# Designing an antibody Fv against a bacterial acyl carrier protein

Target, acyl carrier protein: MKTEIRYGINAIRELLRATGRTPGDIFTEGFDPRDVDFGLSIIWAGLLWQNRDLTVEEVGDFCDEEDGRYVALIGEATEKLISAFRRSFGLKDDEESEGKN

Starting design, numbered sequentially along each chain: VH: DVQLQESGPSLVKPSQTLSLTCSVTGDSVTSDYWSWIRKFPGNRLEYMGYVSSRGSTYYNPSLKSRISITRDTSKNQYYLDLNSVTTEDTATYYCANLRDYYWGQGTLVTVSA VL: DIVLTQSPATLSVTPGNSVSLSCRASQSVMNALHWYQQKSHESPRLLIKYVFIQGSGIPSRFSGSGSGTDFTLSINSVETEDFGMYFCQQDLGDHVTFGGGTKLEIK

Predicted complex (target, then binder):
């Protein structure tokens, strides 16, 4: 499974559909990485750009293949989701196209 | 591993320009945001600004008329110039990458007559 | 400017006990809130990024919580190596700010 995480508008839309939470609510309320249902949905939405047929269950199974994979992926997903949110509201220059958060 | 190292004078006279160099190894100054931060006596931290991967800059409004941050991509260095210093500019100066959380060791600059 | 107010200013603790450090923002910074440790004569060390996520090599006894404007760093079973200054930092936009710090000292 390719593991590069990206959040475009379609990924954010799929996350809203899957969780019922708006991007604003997610970041205003925050989330706990121990909420695996929500955490897997975030990771899953960030991987869809490479495989539109990917399921949350497949992401869960992939995380189980190696200790610490979930923690690494949720860390990257959180950083990139915040970066996408900053870009949408014009809060900071987007360095994502240059391979950095 | 990315390493940042500050260099420059440790003593500057009032009204002069404080000039510091940050030497970066393990990454390119063209690949990220590169910042200057200072810590005053009493442990207060102040963000001074950055130069970005594209060479654009951001400066703290409190310093905007006095600060310049530049880079030299051939030397893989970036620079702080702070004009018209006073004794209130006495601080430990850090170069840092706040996106990957790398900090230099810091250099104390004293502004004194 | 987004002001970060840390409390308490000083926290005395016996090793083995747990503590919580507070950081309150003057307006929402979403999840763009980070925690650093700084010991005497050292550079700041990242502990927790984006409210919840441990920095590389940071012990699991450090954890973060909160959202928006109200944030907490928790240290379970404080060890003698944990004494020093703790700062929160926000970078929601280009306008980066730091809290005033909490000094953690041995009781």
């Amino acid at each position: 499974m390719k593991t590069e995480i990206r959040y475009g508008i379609n990924a954010i839309r799929e996350l809203l559909r899957a969780t019922g939470r708006t991007p604003g609510d997610i970041f205003t309320e925050g989330f706990d990485p121990r909420d695996v249902d929500f955490g897997l949905s975030i990771i899953w939405a960030g991987l869809l750009w490479q495989n539109r047929d990917l399921t949350v269950e497949e992401v869960g199974d992939f995380c189980d293949e190696e200790d610490g994979r979930y923690v690494a992926l949720i860390g990257e997903a959180t950083e990139k989701l915040i970066s996408a949110f900053r870009r949408s509201f014009g809060l900071k220059d987007d360095e994502e196209s240059e391979g950095k958060n | 591993d990315v390493q940042l190292q500050e260099s420059g004078p440790s003593l500057v006279k009032p009204s002069q320009t404080l000039s510091l160099t940050c030497s970066v190894t393990g990454d390119s100054v063209t690949s990220d945001y590169w910042s200057w931060i200072r810590k005053f006596p009493g442990n207060r931290l102040e963000y001074m600004g950055y130069v970005s991967s594209r060479g654009s800059t951001y400066y703290n409004p409190s310093l905007k008329s006095r600060i310049s941050i530049t880079r030299d991509t051939s030397k893989n260095q970036y620079y702080l110039d702070l004009n018209s210093v006073t004794t209130e500019d006495t601080a430990t100066y850090y170069c840092a990458n706040l996106r990957d959380y790398y900090w230099g060791q810091g250099t104390l600059v004293t502004v004194s007559a | 400017d987004i002001v970060l107010t840390q409390s308490p200013a000083t926290l005395s603790v016996t090793p083995g006990n747990s503590v919580s450090l507070s950081c309150r923002a003057s307006q929402s910074v979403m999840n763009a809130l980070h925690w650093y440790q700084q010991k005497s004569h050292e550079s700041p060390r990242l502990l927790i990024k984006y409210v919840f996520i441990q920095g590389s090599g940071i012990p699991s006894r450090f954890s973060g919580s909160g959202s928006g404007t109200d944030f907490t760093l928790s240290i379970n079973s404080v060890e003698t190596e944990d004494f020093g200054m703790y700062f929160c930092q926000q970078d929601l936009g280009d306008h980066v700010t730091f809290g005033g710090g909490t000094k953690l000292e041995i009781k």

Every structure here, and every gain, loss or tie in binding, is a computed estimate rather than a measurement.

## Light-chain CDR-L2 and CDR-L3

Q: Light-chain Phe52 rests against target Phe31, Asp32 and Pro33. Imagine changing only phenylalanine 52 to leucine. How would affinity compare with the starting design's?

A: Predicted affinity is lower, and no reliable pose emerges. A flat ring probably covers this loop better than a branched side chain.

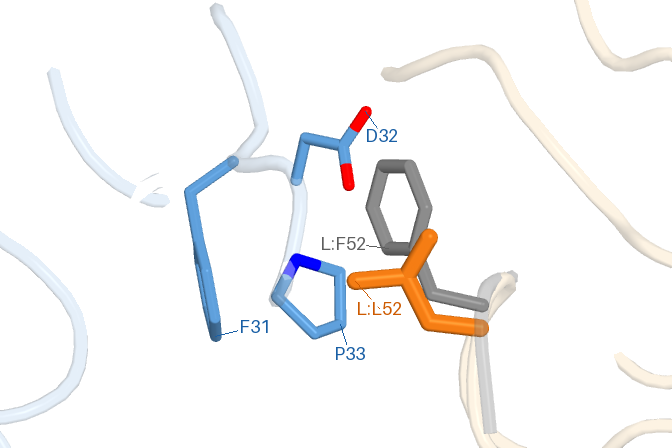
Light-chain phenylalanine 52 to leucine, overlaid on the earlier pose by target Phe31, Asp32 and Pro33, with the old side chain gray, the new orange and target residues blue. Here and below, any dashes link polar atoms that lie close in one sampled model; the text counts only contacts that most of the models share.

Q: Light-chain Leu92 touches target Leu91 and makes a backbone hydrogen bond with target Arg86. How does the leucine 92 to methionine mutant fare?

A: It fares better in the prediction and becomes the working design. Met92 keeps those contacts and adds target Phe27, Ile82 and Phe85. Its longer, flexible side chain likely reaches further into this hydrophobic patch.

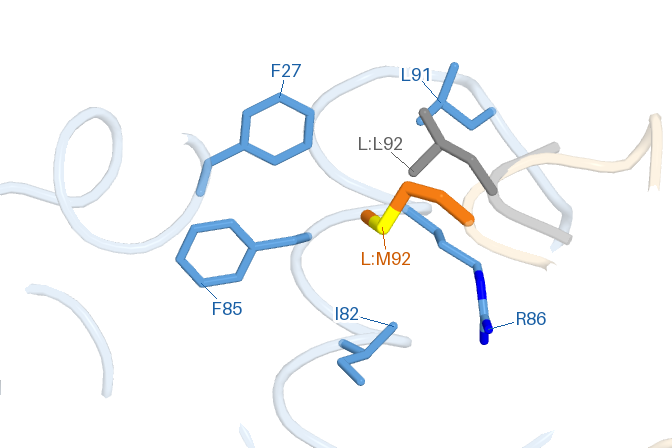
Light-chain leucine 92 to methionine, with target Phe27, Ile82, Phe85, Arg86 and Leu91.

## Across the loops of both chains

Q: Light-chain Asn31 touches target Gly30, Phe31 and Ile82 and hydrogen-bonds to the Phe31 backbone. Light-chain Asp94 lies against target Lys92, while heavy-chain Ser52 has no stable partner. Does combining heavy-chain serine 52 to tyrosine with light-chain asparagine 31 to isoleucine and aspartate 94 to leucine make the binder less effective?

A: Yes, it is predicted to be far less effective, with no dependable pose. Isoleucine cannot supply asparagine's side-chain hydrogen bond, but any of the substitutions could be responsible.

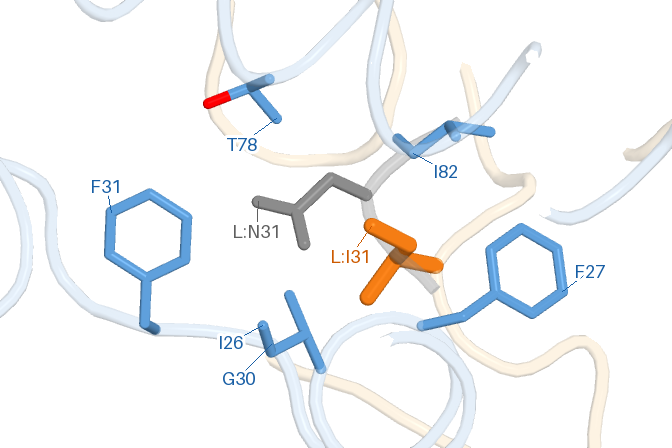
Light-chain asparagine 31 to isoleucine, with target Phe27, Gly30, Phe31 and Ile82.

Q: Light-chain Asn31 and Asp94 have those same contacts, and light-chain Phe52 now lies along target Asp32, Pro33 and Arg34. Is a mutant with light-chain asparagine 31 to leucine, phenylalanine 52 to leucine and aspartate 94 to tyrosine better, worse or the same?

A: It is computed to be much worse, and its placement is uncertain. Leu52 was already unfavorable alone, though the others may add to the loss.

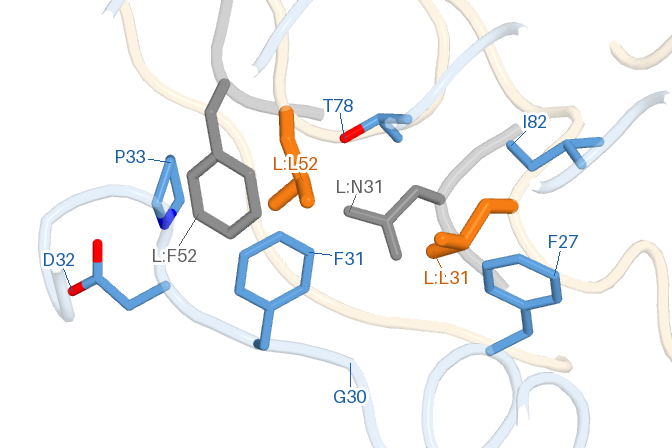
Light-chain asparagine 31 to leucine and phenylalanine 52 to leucine, with target Gly30, Phe31, Asp32 and Pro33.

Q: Light-chain Met30 nestles against target Phe27, Leu81, Ile82 and Phe85, sharing the patch with light-chain Met92. Light-chain Asp91 forms a salt bridge and backbone hydrogen bond with target Arg86. Do light-chain methionine 30 to tryptophan, aspartate 91 to alanine and methionine 92 to glycine together reduce binding?

A: Yes, predicted binding drops sharply, and the model finds no convincing pose. Tryptophan may crowd the patch, glycine leaves it unfilled and alanine removes a charge, but these effects cannot be separated.

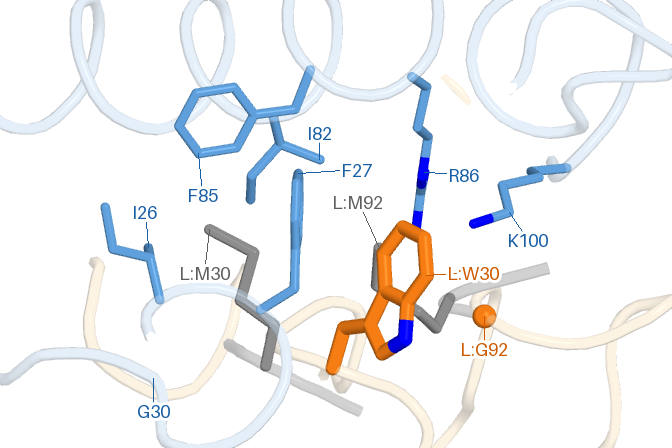
Light-chain methionine 30 to tryptophan and methionine 92 to glycine, with target Phe27, Ile82, Phe85 and Arg86.

Q: Heavy-chain Ser52 makes no lasting target contact. Imagine changing only serine 52 to aspartate. How would affinity compare with the working design's?

A: Expected affinity is lower. Asp52 just grazes target Asn101, the pose shifts, and heavy-chain Asp27, Asp32 and Asp100 lose their salt bridges to target Lys100. The added charge may repel the target's acidic stretch from Asp93 to Glu96.

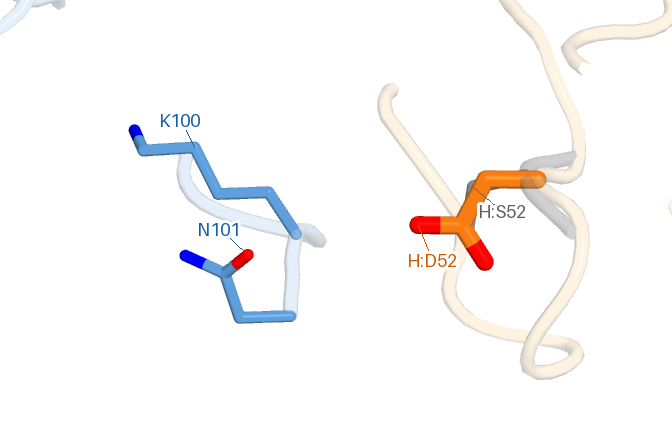
Heavy-chain serine 52 to aspartate, with the old binder overlaid on the new pose near target Lys100 and Asn101.

Q: Heavy-chain Ser31 touches target Lys100, light-chain Asn31 bonds to the target Phe31 backbone, and light-chain Ile53 brushes target Gly75 and Thr78. How does heavy-chain serine 31 to alanine fare alongside light-chain asparagine 31 to leucine and isoleucine 53 to leucine?

A: The mutant fares far worse in the model, with no trustworthy pose. Each hydrophobic replacement of Asn31 has accompanied a large loss, suggesting its hydrogen bond matters, though none is tested alone.

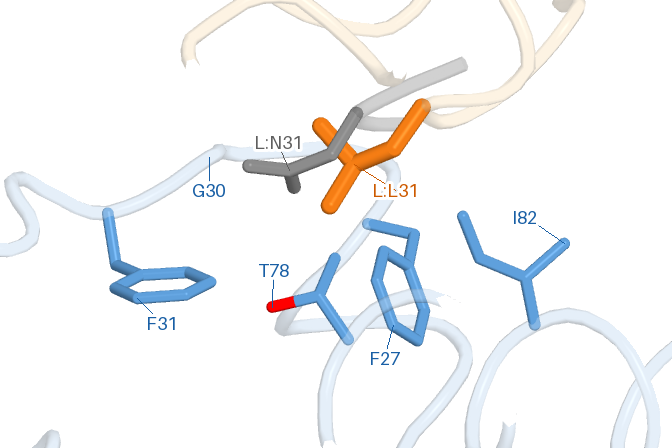
Light-chain asparagine 31 to leucine, with target Phe27, Gly30, Phe31, Thr78 and Ile82.

## In and around CDR-L3

Q: Light-chain Gly93 only skims target Leu91. Does glycine 93 to valine make the binder less effective?

A: No, it is predicted to be more effective, and Val93 joins the working design. Valine sits against target Leu91, probably adding hydrophobic contact and perhaps stiffening the loop. The gain comes despite heavy-chain Asp27 losing its salt bridge to target Lys100.

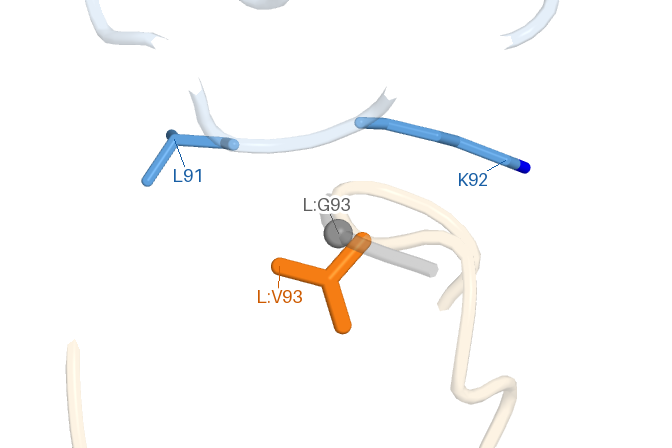
Light-chain glycine 93 to valine, with target Leu91 and Lys92.

Q: Light-chain Ala32, in CDR-L1, sits against target Ile82. Is alanine 32 to phenylalanine better, worse or the same?

A: It is predicted to be much worse, and no credible pose remains. The space against this target helix likely fits a methyl group but not a ring.

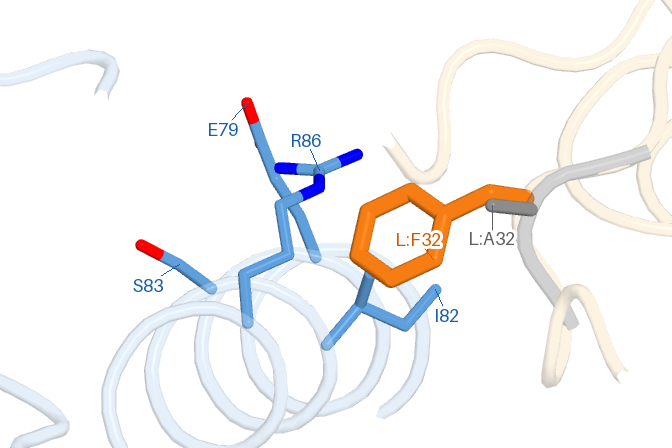
Light-chain alanine 32 to phenylalanine, overlaid on the earlier pose by target Glu79, Ile82, Ser83 and Arg86.

Q: Light-chain His95 has no regular target contact. Does histidine 95 to proline reduce binding?

A: No, modelled binding holds, and the working design is unchanged. Proline also makes no consistent contact, which probably explains the tolerance.

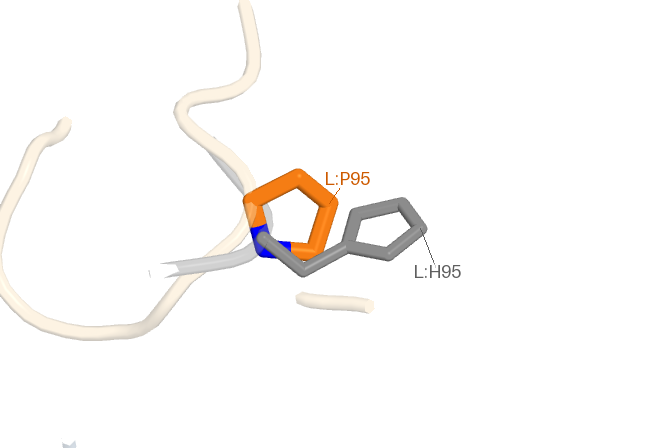
Light-chain histidine 95 to proline, with no target residue near enough to draw.

Q: Light-chain Asp94 leans on target Lys92. Imagine changing only aspartate 94 to leucine. How would affinity compare?

A: Computed affinity is lower, although Leu94 still touches Lys92 and gains a backbone hydrogen bond with target Leu91. Losing the negative charge beside the lysine plausibly costs more than that bond returns.

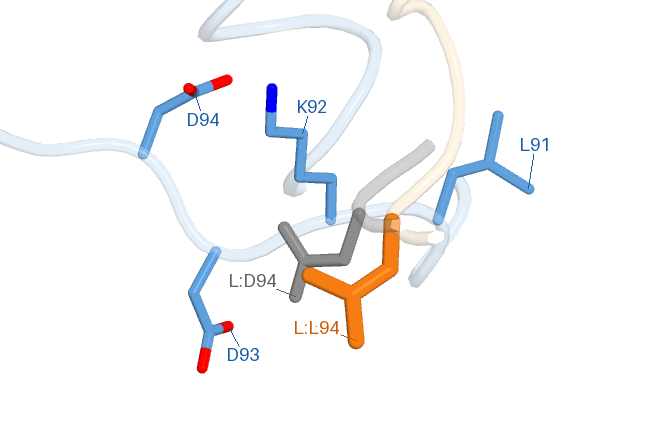
Light-chain aspartate 94 to leucine, with target Leu91, Lys92, Asp93 and Asp94.

Q: Light-chain Asp91 has a salt bridge to target Arg86 and backbone hydrogen bonds with target Arg86 and Lys92. How does aspartate 91 to glutamate fare?

A: It fares about equally in the prediction and is not kept. Glu91 scarcely meets Arg86, while light-chain Asn31 trades target Ile82 for Thr78. The contacts do not explain why so little is lost.

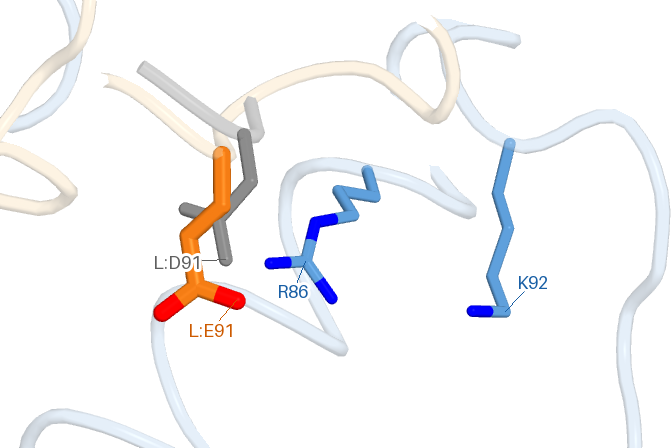
Light-chain aspartate 91 to glutamate, with target Arg86 and Lys92.

## CDR-L2 and the heavy-chain loops

Q: Light-chain Tyr50 covers target Thr78, Glu79 and Ile82. Does tyrosine 50 to valine make the binder less effective?

A: No, the model rates it more effective, and Val50 is carried forward. Valine touches only Thr78, but light-chain Asn31 now reaches that residue too. Heavy-chain Tyr33 gains a hydrogen bond to the target Asp93 backbone, and heavy-chain Arg99 a salt bridge to target Asp94. Less bulk may let the Fv settle more favorably.

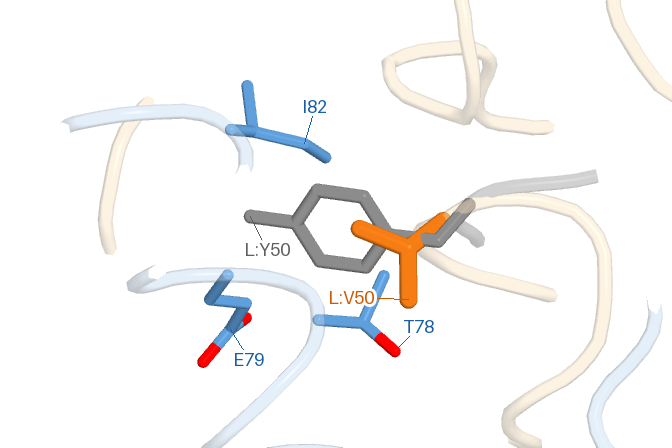
Light-chain tyrosine 50 to valine, with target Thr78, Glu79 and Ile82.

Q: Heavy-chain Ser52 now hydrogen-bonds to target Glu95, while light-chain Val51 and His95 lack stable target contacts. Is heavy-chain serine 52 to asparagine, with light-chain valine 51 to alanine and histidine 95 to proline, better, worse or the same?

A: It is predicted to be better, and all three enter the working design. Asn52 hydrogen-bonds to target Asp93 and rests on Glu95, while Ala51 and Pro95 have no steady contacts. Heavy-chain Tyr33 and Arg99 add hydrogen bonds to target Asp93 and the Glu95 backbone, respectively. A neutral amide may suit this acidic stretch better than aspartate does. Pro95 alone made little difference earlier, but the contributions of Asn52 and Ala51 are not separated.

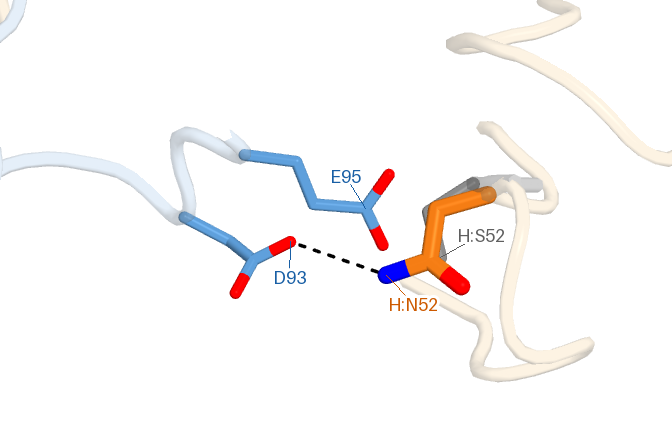
Heavy-chain serine 52 to asparagine, with target Asp93 and Glu95.

Q: Heavy-chain Arg99 forms a salt bridge with target Asp94 and a hydrogen bond to the target Glu95 backbone. Does arginine 99 to aspartate reduce binding?

A: No, predicted binding roughly holds, and the working design keeps Arg99. Asp99 has no lasting target contact, and light-chain Val50 loses a recently gained contact with target Ile82. The contacts do not account for the tie, though exposed salt bridges often contribute little.

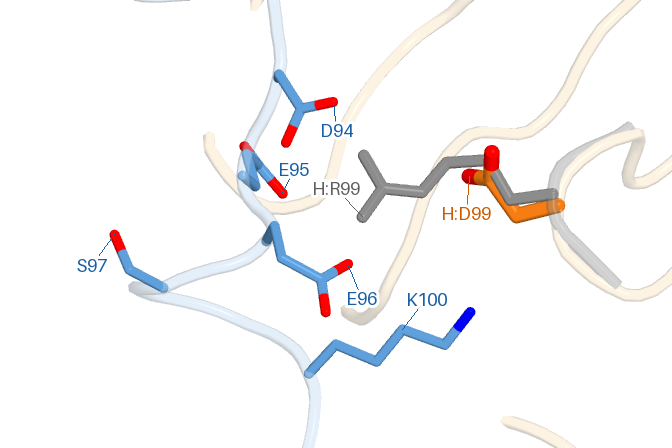
Heavy-chain arginine 99 to aspartate, with target Asp94, Glu95, Glu96 and Lys100.

## What the target wants from a binder

The best design carries heavy-chain Asn52 and light-chain Val50, Ala51, Met92, Val93 and Pro95. It has a confidently modelled interface and is predicted to bind far better than the start.

Final design: VH: DVQLQESGPSLVKPSQTLSLTCSVTGDSVTSDYWSWIRKFPGNRLEYMGYVNSRGSTYYNPSLKSRISITRDTSKNQYYLDLNSVTTEDTATYYCANLRDYYWGQGTLVTVSA VL: DIVLTQSPATLSVTPGNSVSLSCRASQSVMNALHWYQQKSHESPRLLIKVAFIQGSGIPSRFSGSGSGTDFTLSINSVETEDFGMYFCQQDMVDPVTFGGGTKLEIK

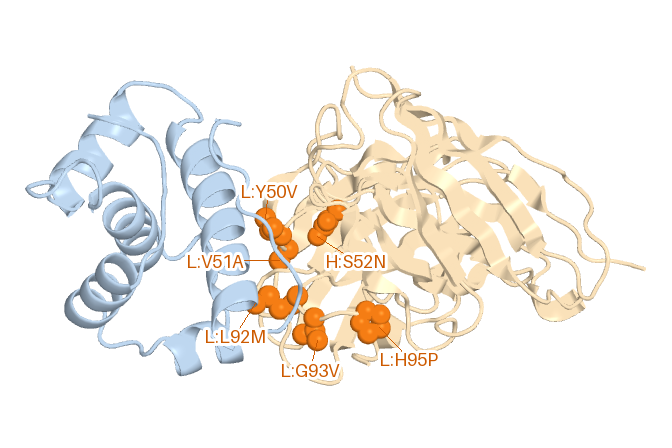
The final complex, with the target pale blue, the binder pale orange and side chains that differ from the start as orange spheres.

The predictions favor flexible hydrophobic side chains against target Phe27, Ile82, Phe85 and Leu91, supplied by light-chain Met30 and Met92, with Val93 at the edge. Along the helix bearing target Thr78 and Ile82, they favor small residues at light-chain positions 32 and 50. By target Phe31 and Pro33, they favor an aromatic ring at light-chain 52 and, less certainly, a hydrogen-bonding asparagine at light-chain 31.

Farther along the target, the models favor light-chain Asp94 beside target Lys92, and neutral hydrogen-bonding residues such as heavy-chain Tyr33 and Asn52 facing target Asp93 and Glu95. Heavy-chain Asp32 and Asp100 pair with target Lys100, while the salt bridges from light-chain Asp91 and heavy-chain Arg99 appear less essential. The predictions argue against a bulky ring at light-chain 32, leucine at light-chain 52 or 94, and a negative charge at heavy-chain 52.